# Minibinder substitutions against a Chitinophaga winged helix-turn-helix protein

The target was a winged helix-turn-helix domain-containing protein from Chitinophaga.

Target sequence: MERIIKTSYYDPEANEFYASHGRPRKVAPEVKKVYKCLYDNANKLISREAIMDNVFGKDNHDINKLYVYISRIRRIIKDHFGSRIHNVRGKGYKLIVPVT

Starting binder sequence: HLSVNEKADIFEKYNNIAQSLMNKVKATSGAEQAKYVNQMKATLDKAEKILEEIKAQAGPGEQPRYEKLVYVYDMNKGFQLDEMDNLEADALQ

Predicted complex (target, then binder):
């Protein structure tokens, strides 16, 4: 009997989160853009400003919207992705991805 | 048995408390700040429970209000979790 150990995952090529049944999760495009930005800089600190430049545009920074998106990502990746987001005061965010 | 609107009103009371606590977190440091971050967590836990009840009960006409409450909850929770990371880092120094 074959057992599926991980039931949800992230596909970096498609920038898609997948649920336990293998279908894409309904995740807002800007939330996925924030995660892609963190993922492309995995295990390295990236400033809030750099994230907002990339996702919202240089003249459209909105820290409250970033709080919303980071909160949603934390919830999405809490289960079965093996990753977590860490806030560093005065510096920004780091997506911690297991090396192995 | 409370209606979706009555539960949303209760959520807004928790949101007001969370916003007040956010201002206190911003205005304090050390042990006092840690107290407010933990109080904010407790308040948001209660808000989350009510939000789940609304989700289960809300019909199509109530979805726009539910989605606005979710957005506000997510914003407050994002701040609270960021500040929890800060407290953890402070404890290690």
């Amino acid at each position: 009997m074959e057992r599926i150990i991980k039931t949800s995952y992230y596909d970096p090529e498609a920038n898609e989160f997948y649920a336990s049944h293998g279908r894409p999760r309904k995740v807002a495009p800007e939330v996925k853009k924030v995660y892609k930005c963190l993922y492309d800089n995995a295990n390295k600190l990236i400033s809030r400003e750099a994230i907002m430049d990339n996702v919202f545009g240089k003249d459209n920074h909105d820290i409250n919207k970033l709080y919303v998106y980071i909160s949603r990502i934390r919830r999405i990746i809490k289960d079965h992705f093996g990753s977590r987001i860490h806030n560093v005061r005065g510096k920004g965010y780091k997506l911690i991805v297991p090396v192995t | 048995h409370l209606s979706v609107n009555e539960k949303a009103d209760i959520f807004e009371k928790y949101n007001n408390i969370a916003q007040s606590l956010m201002n206190k977190v911003k205005a304090t440091s050390g042990a006092e700040q840690a107290k407010y971050v933990n109080q904010m967590k407790a308040t948001l836990d209660k808000a989350e429970k009510i939000l789940e009840e609304i989700k289960a009960q809300a019909g199509p006409g109530e979805q726009p209000r539910y989605e606005k409450l979710v957005y506000v909850y997510d914003m407050n929770k994002g701040f609270q979790l960021d500040e929890m990371d800060n407290l953890e880092a402070d404890a290690l120094q």

All structures and binding effects here were computed, and only experiments could confirm them.

## Trial 1: Y71->Q/K77->N

In the binder's third helix, Y71 rested against target V68, while K77 grazed target S71. Replacing both was expected to reduce affinity sharply, so the starting design remained the parent. The variant could not be placed reliably on the target. Loss of aromatic packing against the valine may have contributed, although neither substitution was tested alone.

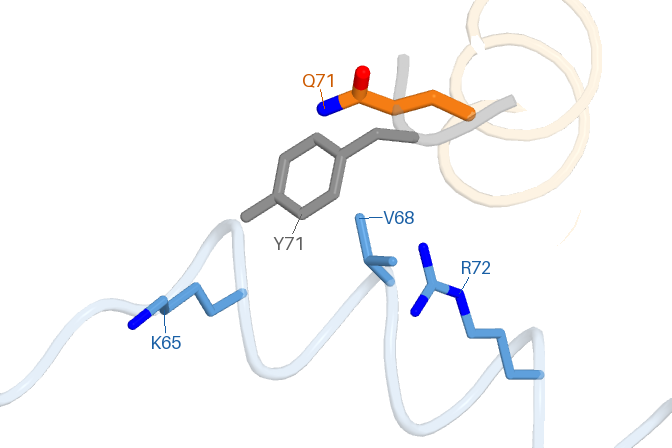
Binder Y71->Q, with the old side chain in gray, the new one in orange, and target K65, V68 and R72 in blue. These views use one predicted model apiece and draw its polar contacts as dashes; a bond that most other predictions lack is treated as absent in the text.

## Trial 2: Q57->E

Binder Q57, in the second helix, had no lasting contact with the target. Glutamate was expected to leave affinity about the same and was not kept. It made no stable contact either, which suggests that the added charge lay too far away to matter.

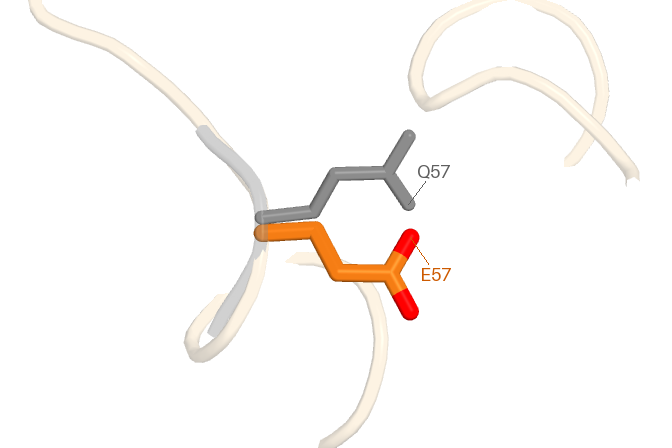
Binder Q57->E, with no target residue near enough to show.

## Trial 3: Y73->M/F79->E

On the binder's third helix, Y73 brushed target R75 and F79 lay against target Y67. This pair of substitutions was expected to reduce affinity, and the parent was retained. M73 had no steady partner, while E79 still met target Y67. A charged carboxylate is probably a poorer match than a phenyl ring for that aromatic surface, though the change at 73 may share the cost.

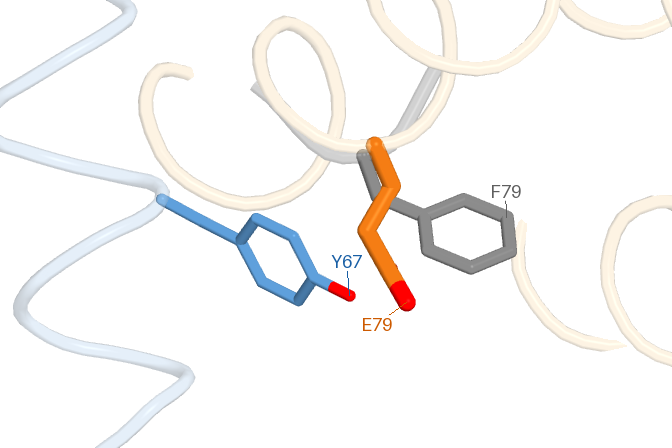
Binder F79->E beside target Y67.

## Trial 4: Y73->T/N86->F

Binder Y73 only skimmed target R75, whereas N86, farther along the same helix, hydrogen-bonded to target N87 and leaned on R89. The changes were expected to reduce affinity greatly and were dropped.

T73 made no lasting contact, and F86 kept the packing against target R89 but lost the hydrogen bond. Binder D85 also stopped packing against target N87, while binder Q33 gained a hydrogen bond to target R89. The disruption around N87 plausibly outweighed that gain.

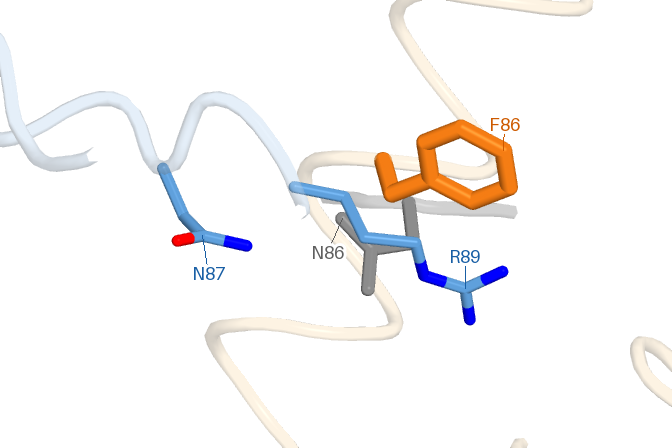
Binder N86->F with target N87 and R89.

## Trial 5: F79->Y/D90->Q

Binder F79 contacted target Y67, and D90, late in the third helix, formed a salt bridge with target R89. Together the substitutions were expected to reduce affinity, leaving the parent in place. Y79 preserved the aromatic contact, but Q90 hardly reached the arginine. The lost charge pair seems the likelier cause, although the added hydroxyl at 79 cannot be excluded.

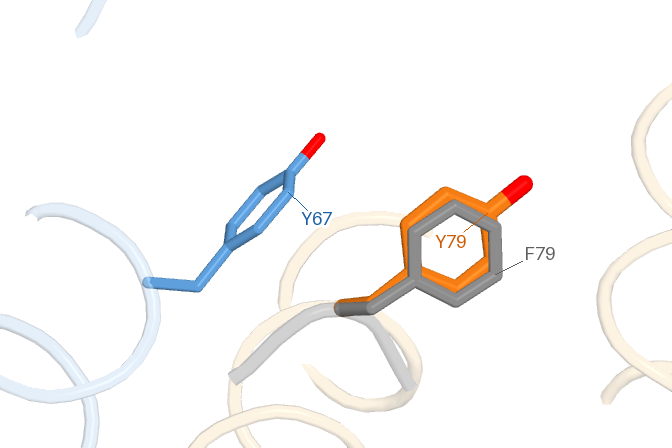
Binder F79->Y next to target Y67.

## Trial 6: D74->L/M75->H

Binder D74 formed salt bridges with target R72 and R75, touched V68, and hydrogen-bonded through its backbone to target S71. Its neighbor M75 lay across target N64 and V68. A large reduction in affinity was expected, and the pair was set aside.

L74 kept the backbone bond and packed against target V68, S71 and R72, but the salt bridges were gone. H75 hydrogen-bonded to target N64 and traded V68 for Y67, which lost its contact with binder F79. The new packing apparently could not compensate for the missing charge pairs and nonpolar contacts.

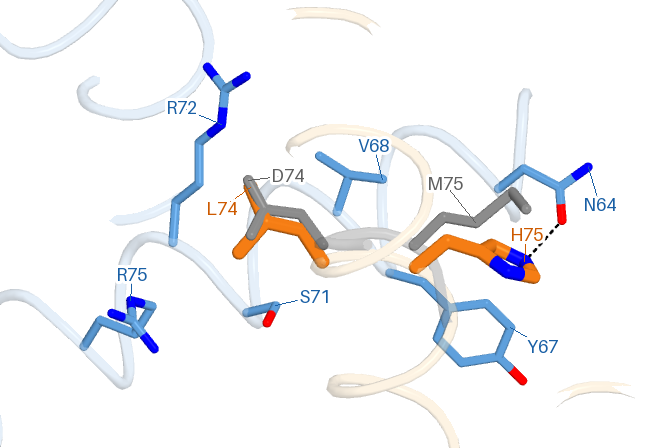
Binder D74->L/M75->H among target N64, Y67, V68, S71, R72 and R75.

## Trial 7: D74->S/D85->Y

Binder D74 paired with target R72 and R75. On the same helix, D85 formed a salt bridge with target R74, packed against H86 and N87, and hydrogen-bonded to the N87 backbone. Exchanging both aspartates was expected to reduce affinity severely, so the parent stood. No dependable binding arrangement emerged, perhaps because neither serine nor tyrosine supplies the negative charge that complements these arginines.

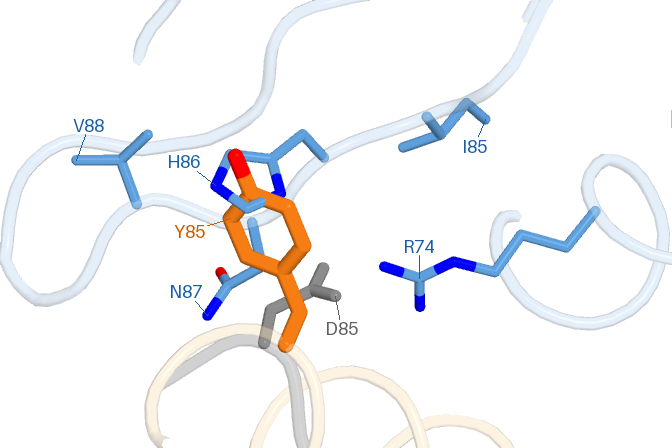
Binder D85->Y, overlaid on the parent's pose, near target R74, H86 and N87.

## Trial 8: F79->P/L81->Q

Within the binder's third helix, F79 sat against target Y67 and L81 against target R74. The combination was expected to reduce affinity by a wide margin and was discarded. The model found no convincing pose. Proline lacks a backbone amide hydrogen and may have distorted the helix, but this trial could not separate the two effects.

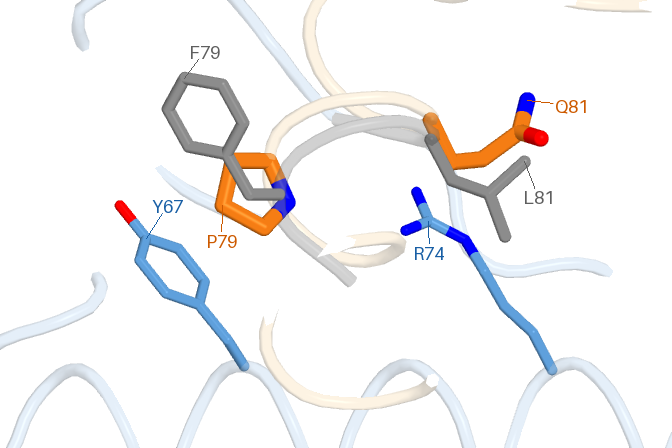
Binder F79->P/L81->Q with target Y67 and R74.

## Trial 9: S20->E/L87->V

Neither S20 in the binder's first helix nor L87 in its third touched the target consistently. These substitutions were expected to enhance affinity, and the variant became the parent.

E20 and V87 likewise had no steady target partners, but Q33 in the binder's second helix gained a hydrogen bond to target R89. That bond had also appeared in trial 4, so it did not guarantee improvement. The contacts leave the gain largely unexplained, and neither substitution can be credited alone.

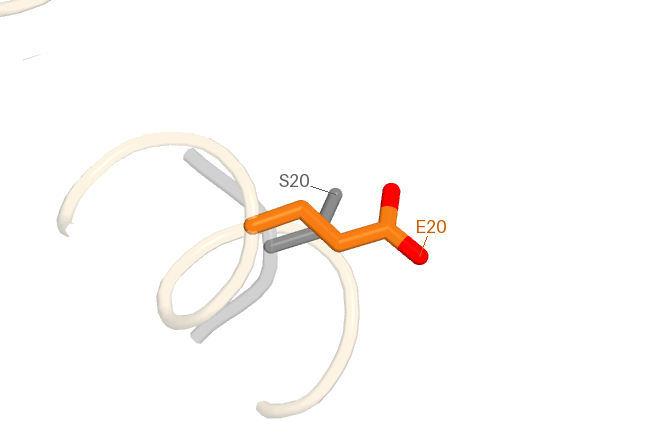
Binder S20->E, with no target residue within drawing range.

## Trial 10: D82->Y/N86->M

In the binder's third helix, D82 formed a salt bridge with target R74 and packed against N87 and Y93, hydrogen-bonding to Y93 and, through its backbone, to N87. Binder N86 bonded to target N87 and the backbone of R89. The double substitution was expected to reduce affinity markedly and was not adopted. The binder's placement became uncertain, plausibly because larger, less polar side chains could not sustain this network.

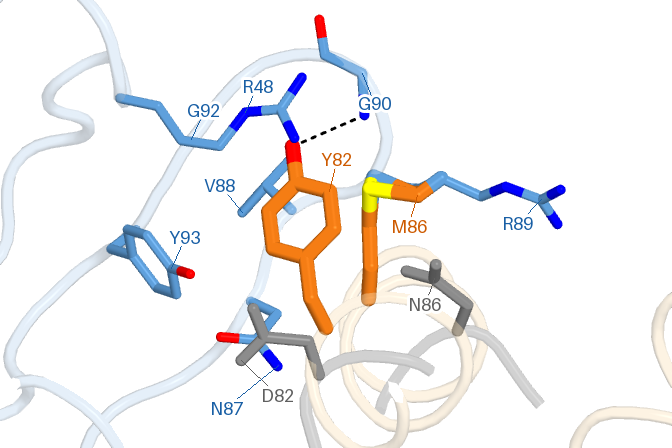
Binder D82->Y/N86->M near target residues including R48, N87, R89 and Y93.

## Trial 11: M75->Y/N86->D

Binder M75 covered target N64 and V68, while N86 hydrogen-bonded to target N87 and R89. The changes were expected to reduce affinity steeply, and the parent was kept. No reliable complex was predicted. A rigid ring might fit poorly where methionine could flex, and aspartate cannot donate side-chain hydrogen bonds as asparagine does; either could have been responsible.

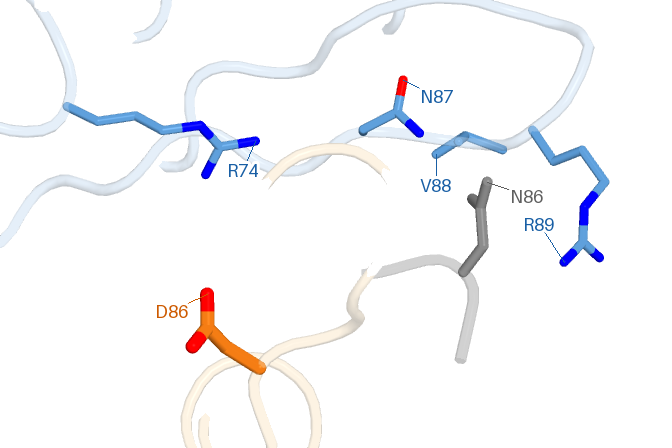
Binder N86->D, superimposed on the parent's pose, with target R74, N87, V88 and R89.

## Trial 12: Y73->A/D85->Y

Binder Y73 made only glancing contact with target R75, while D85 engaged target R74, H86 and N87. This pair was expected to reduce affinity strongly and went no further. As in trial 7, a variant carrying Y85 had no trustworthy pose. That recurrence points toward a need for the aspartate, though a second substitution was present each time.

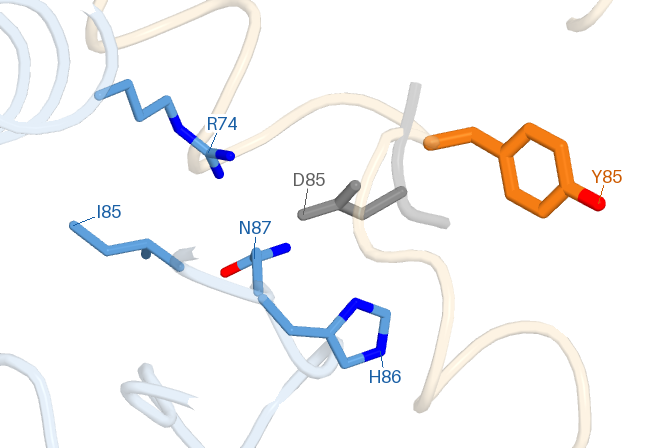
Binder D85->Y, placed on the parent's pose, beside target R74, I85, H86 and N87.

## Trial 13: L81->Y

Binder L81 rested on target R74. Tyrosine here was expected to reduce affinity, so leucine stayed. Y81 still packed against the arginine, and the contacts offered no clear explanation. One possibility is that the bulky ring fitted awkwardly beside the salt bridges linking that arginine to binder D82 and D85.

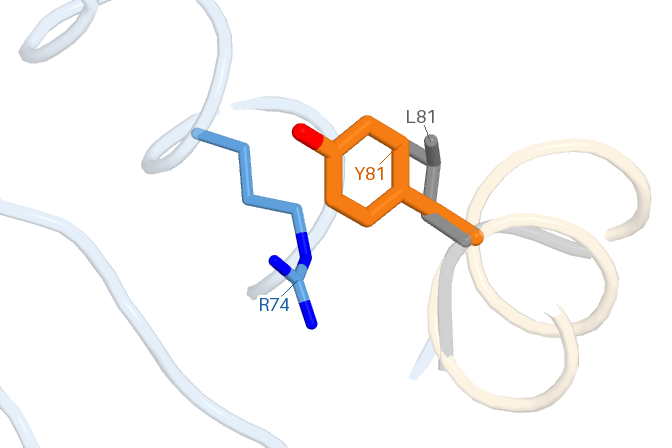
Binder L81->Y against target R74.

## Trial 14: Y71->H/M75->E

Binder Y71 and M75 both touched target V68, and M75 also reached target N64. Substituting both was expected to reduce affinity substantially, and the parent was unchanged.

H71 stayed on target V68, but E75 left it and hydrogen-bonded to N64. Binder D74 lost its backbone bond to target S71, and binder F79 lost contact with target Y67. As in trial 6, a new polar bond seemed insufficient to offset the disturbance around it.

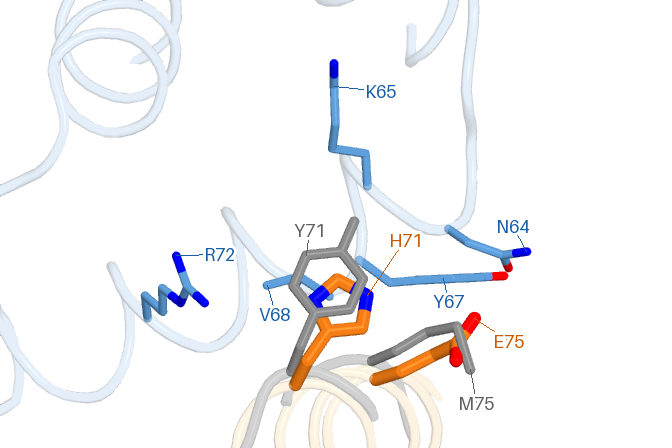
Binder Y71->H/M75->E with target N64, K65, Y67, V68 and R72.

## Trial 15: L81->Q

Binder L81, which lay against target R74, was replaced this time by glutamine. The substitution was expected to enhance affinity and was carried forward into the new parent.

Q81 kept the packing, with no new hydrogen bond seen. A flexible polar side chain may suit the charged surroundings better than leucine or a large tyrosine ring. The result also suggests that proline caused the loss in trial 8, although that trial had a different parent.

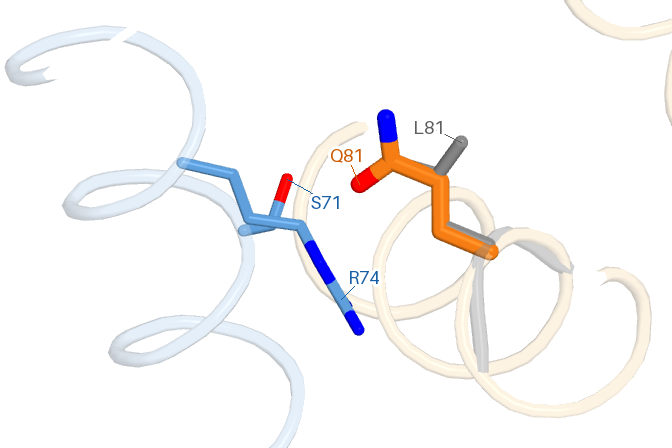
Binder L81->Q near target S71 and R74.

## Trial 16: Y71->Q/F79->A

The rings of binder Y71 and F79 met target V68 and Y67, respectively. Removing both was expected to reduce affinity, and the variant was passed over. Q71 only brushed target V68 and R72, while A79 still touched target Y67. Less buried nonpolar surface is a likely explanation, with each position's share unresolved.

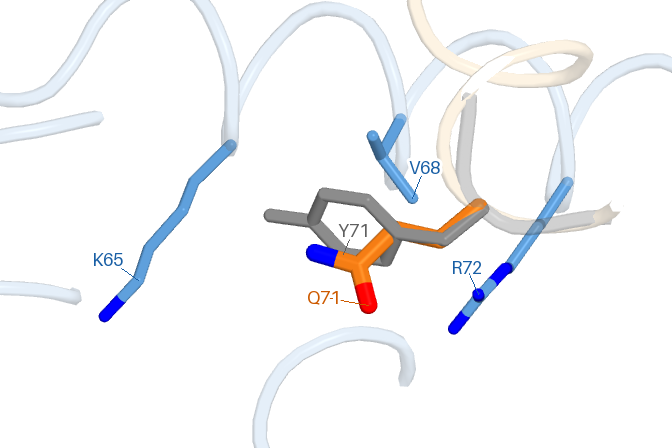
Binder Y71->Q alongside target K65, V68 and R72.

## Trial 17: K77->V/N86->Y

Binder K77 lightly contacted target S71, and N86 hydrogen-bonded to target N87 and the R89 backbone. These replacements were expected to reduce affinity heavily and were not retained. The variant lacked a well-defined pose. Every trial that replaced N86 fared much worse than its parent, suggesting that the small amide mattered, though it was never changed alone.

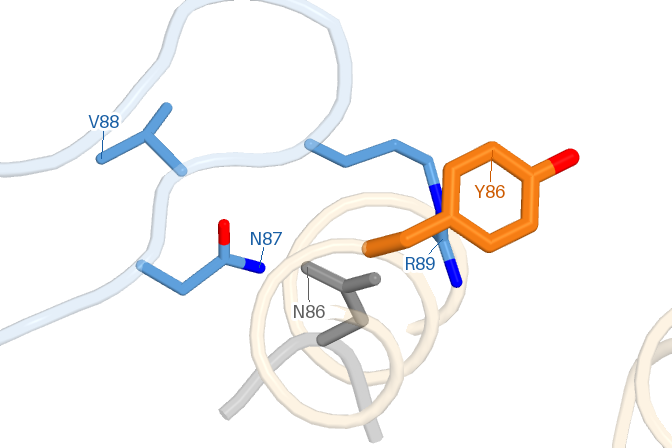
Binder N86->Y, mapped onto the parent's pose, with target N87, V88 and R89.

## The resulting design: S20->E/L81->Q/L87->V

The best design combined the substitutions from trials 9 and 15, which together were expected to enhance affinity greatly over the start. Its interface was predicted with confidence.

Final binder sequence: HLSVNEKADIFEKYNNIAQELMNKVKATSGAEQAKYVNQMKATLDKAEKILEEIKAQAGPGEQPRYEKLVYVYDMNKGFQQDEMDNVEADALQ

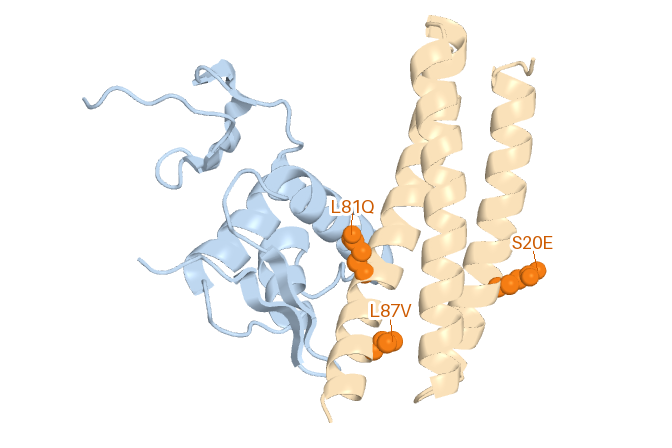
The final complex, with the target in pale blue, the binder in pale orange, and the side chains changed by S20->E/L81->Q/L87->V as orange spheres.

## What this target wants from a binder

The predictions favored an acidic third helix facing the target's arginines: binder D74 against target R72 and R75, D82 and D85 against target R74, and D90 against target R89. Binder D82, D85 and N86 also hydrogen-bonded to the target's strand at N87, while binder N86 and Q33 bonded to target R89 in the adjoining loop.

Along the target's helix, the models preferred aromatic or nonpolar side chains, with binder Y71 and M75 on target V68 and binder F79 on target Y67. At binder position 81, glutamine outperformed leucine, which outperformed tyrosine. This was the only preference isolated by single substitutions; binder E20 and V87 were favored as a pair, without steady target contact.

The predictions argued against removing the binder's interface aspartates, replacing N86, trading the packing at 71, 75 and 79 for smaller or more polar groups, putting a bulky ring at 81, or introducing proline into the binding helix.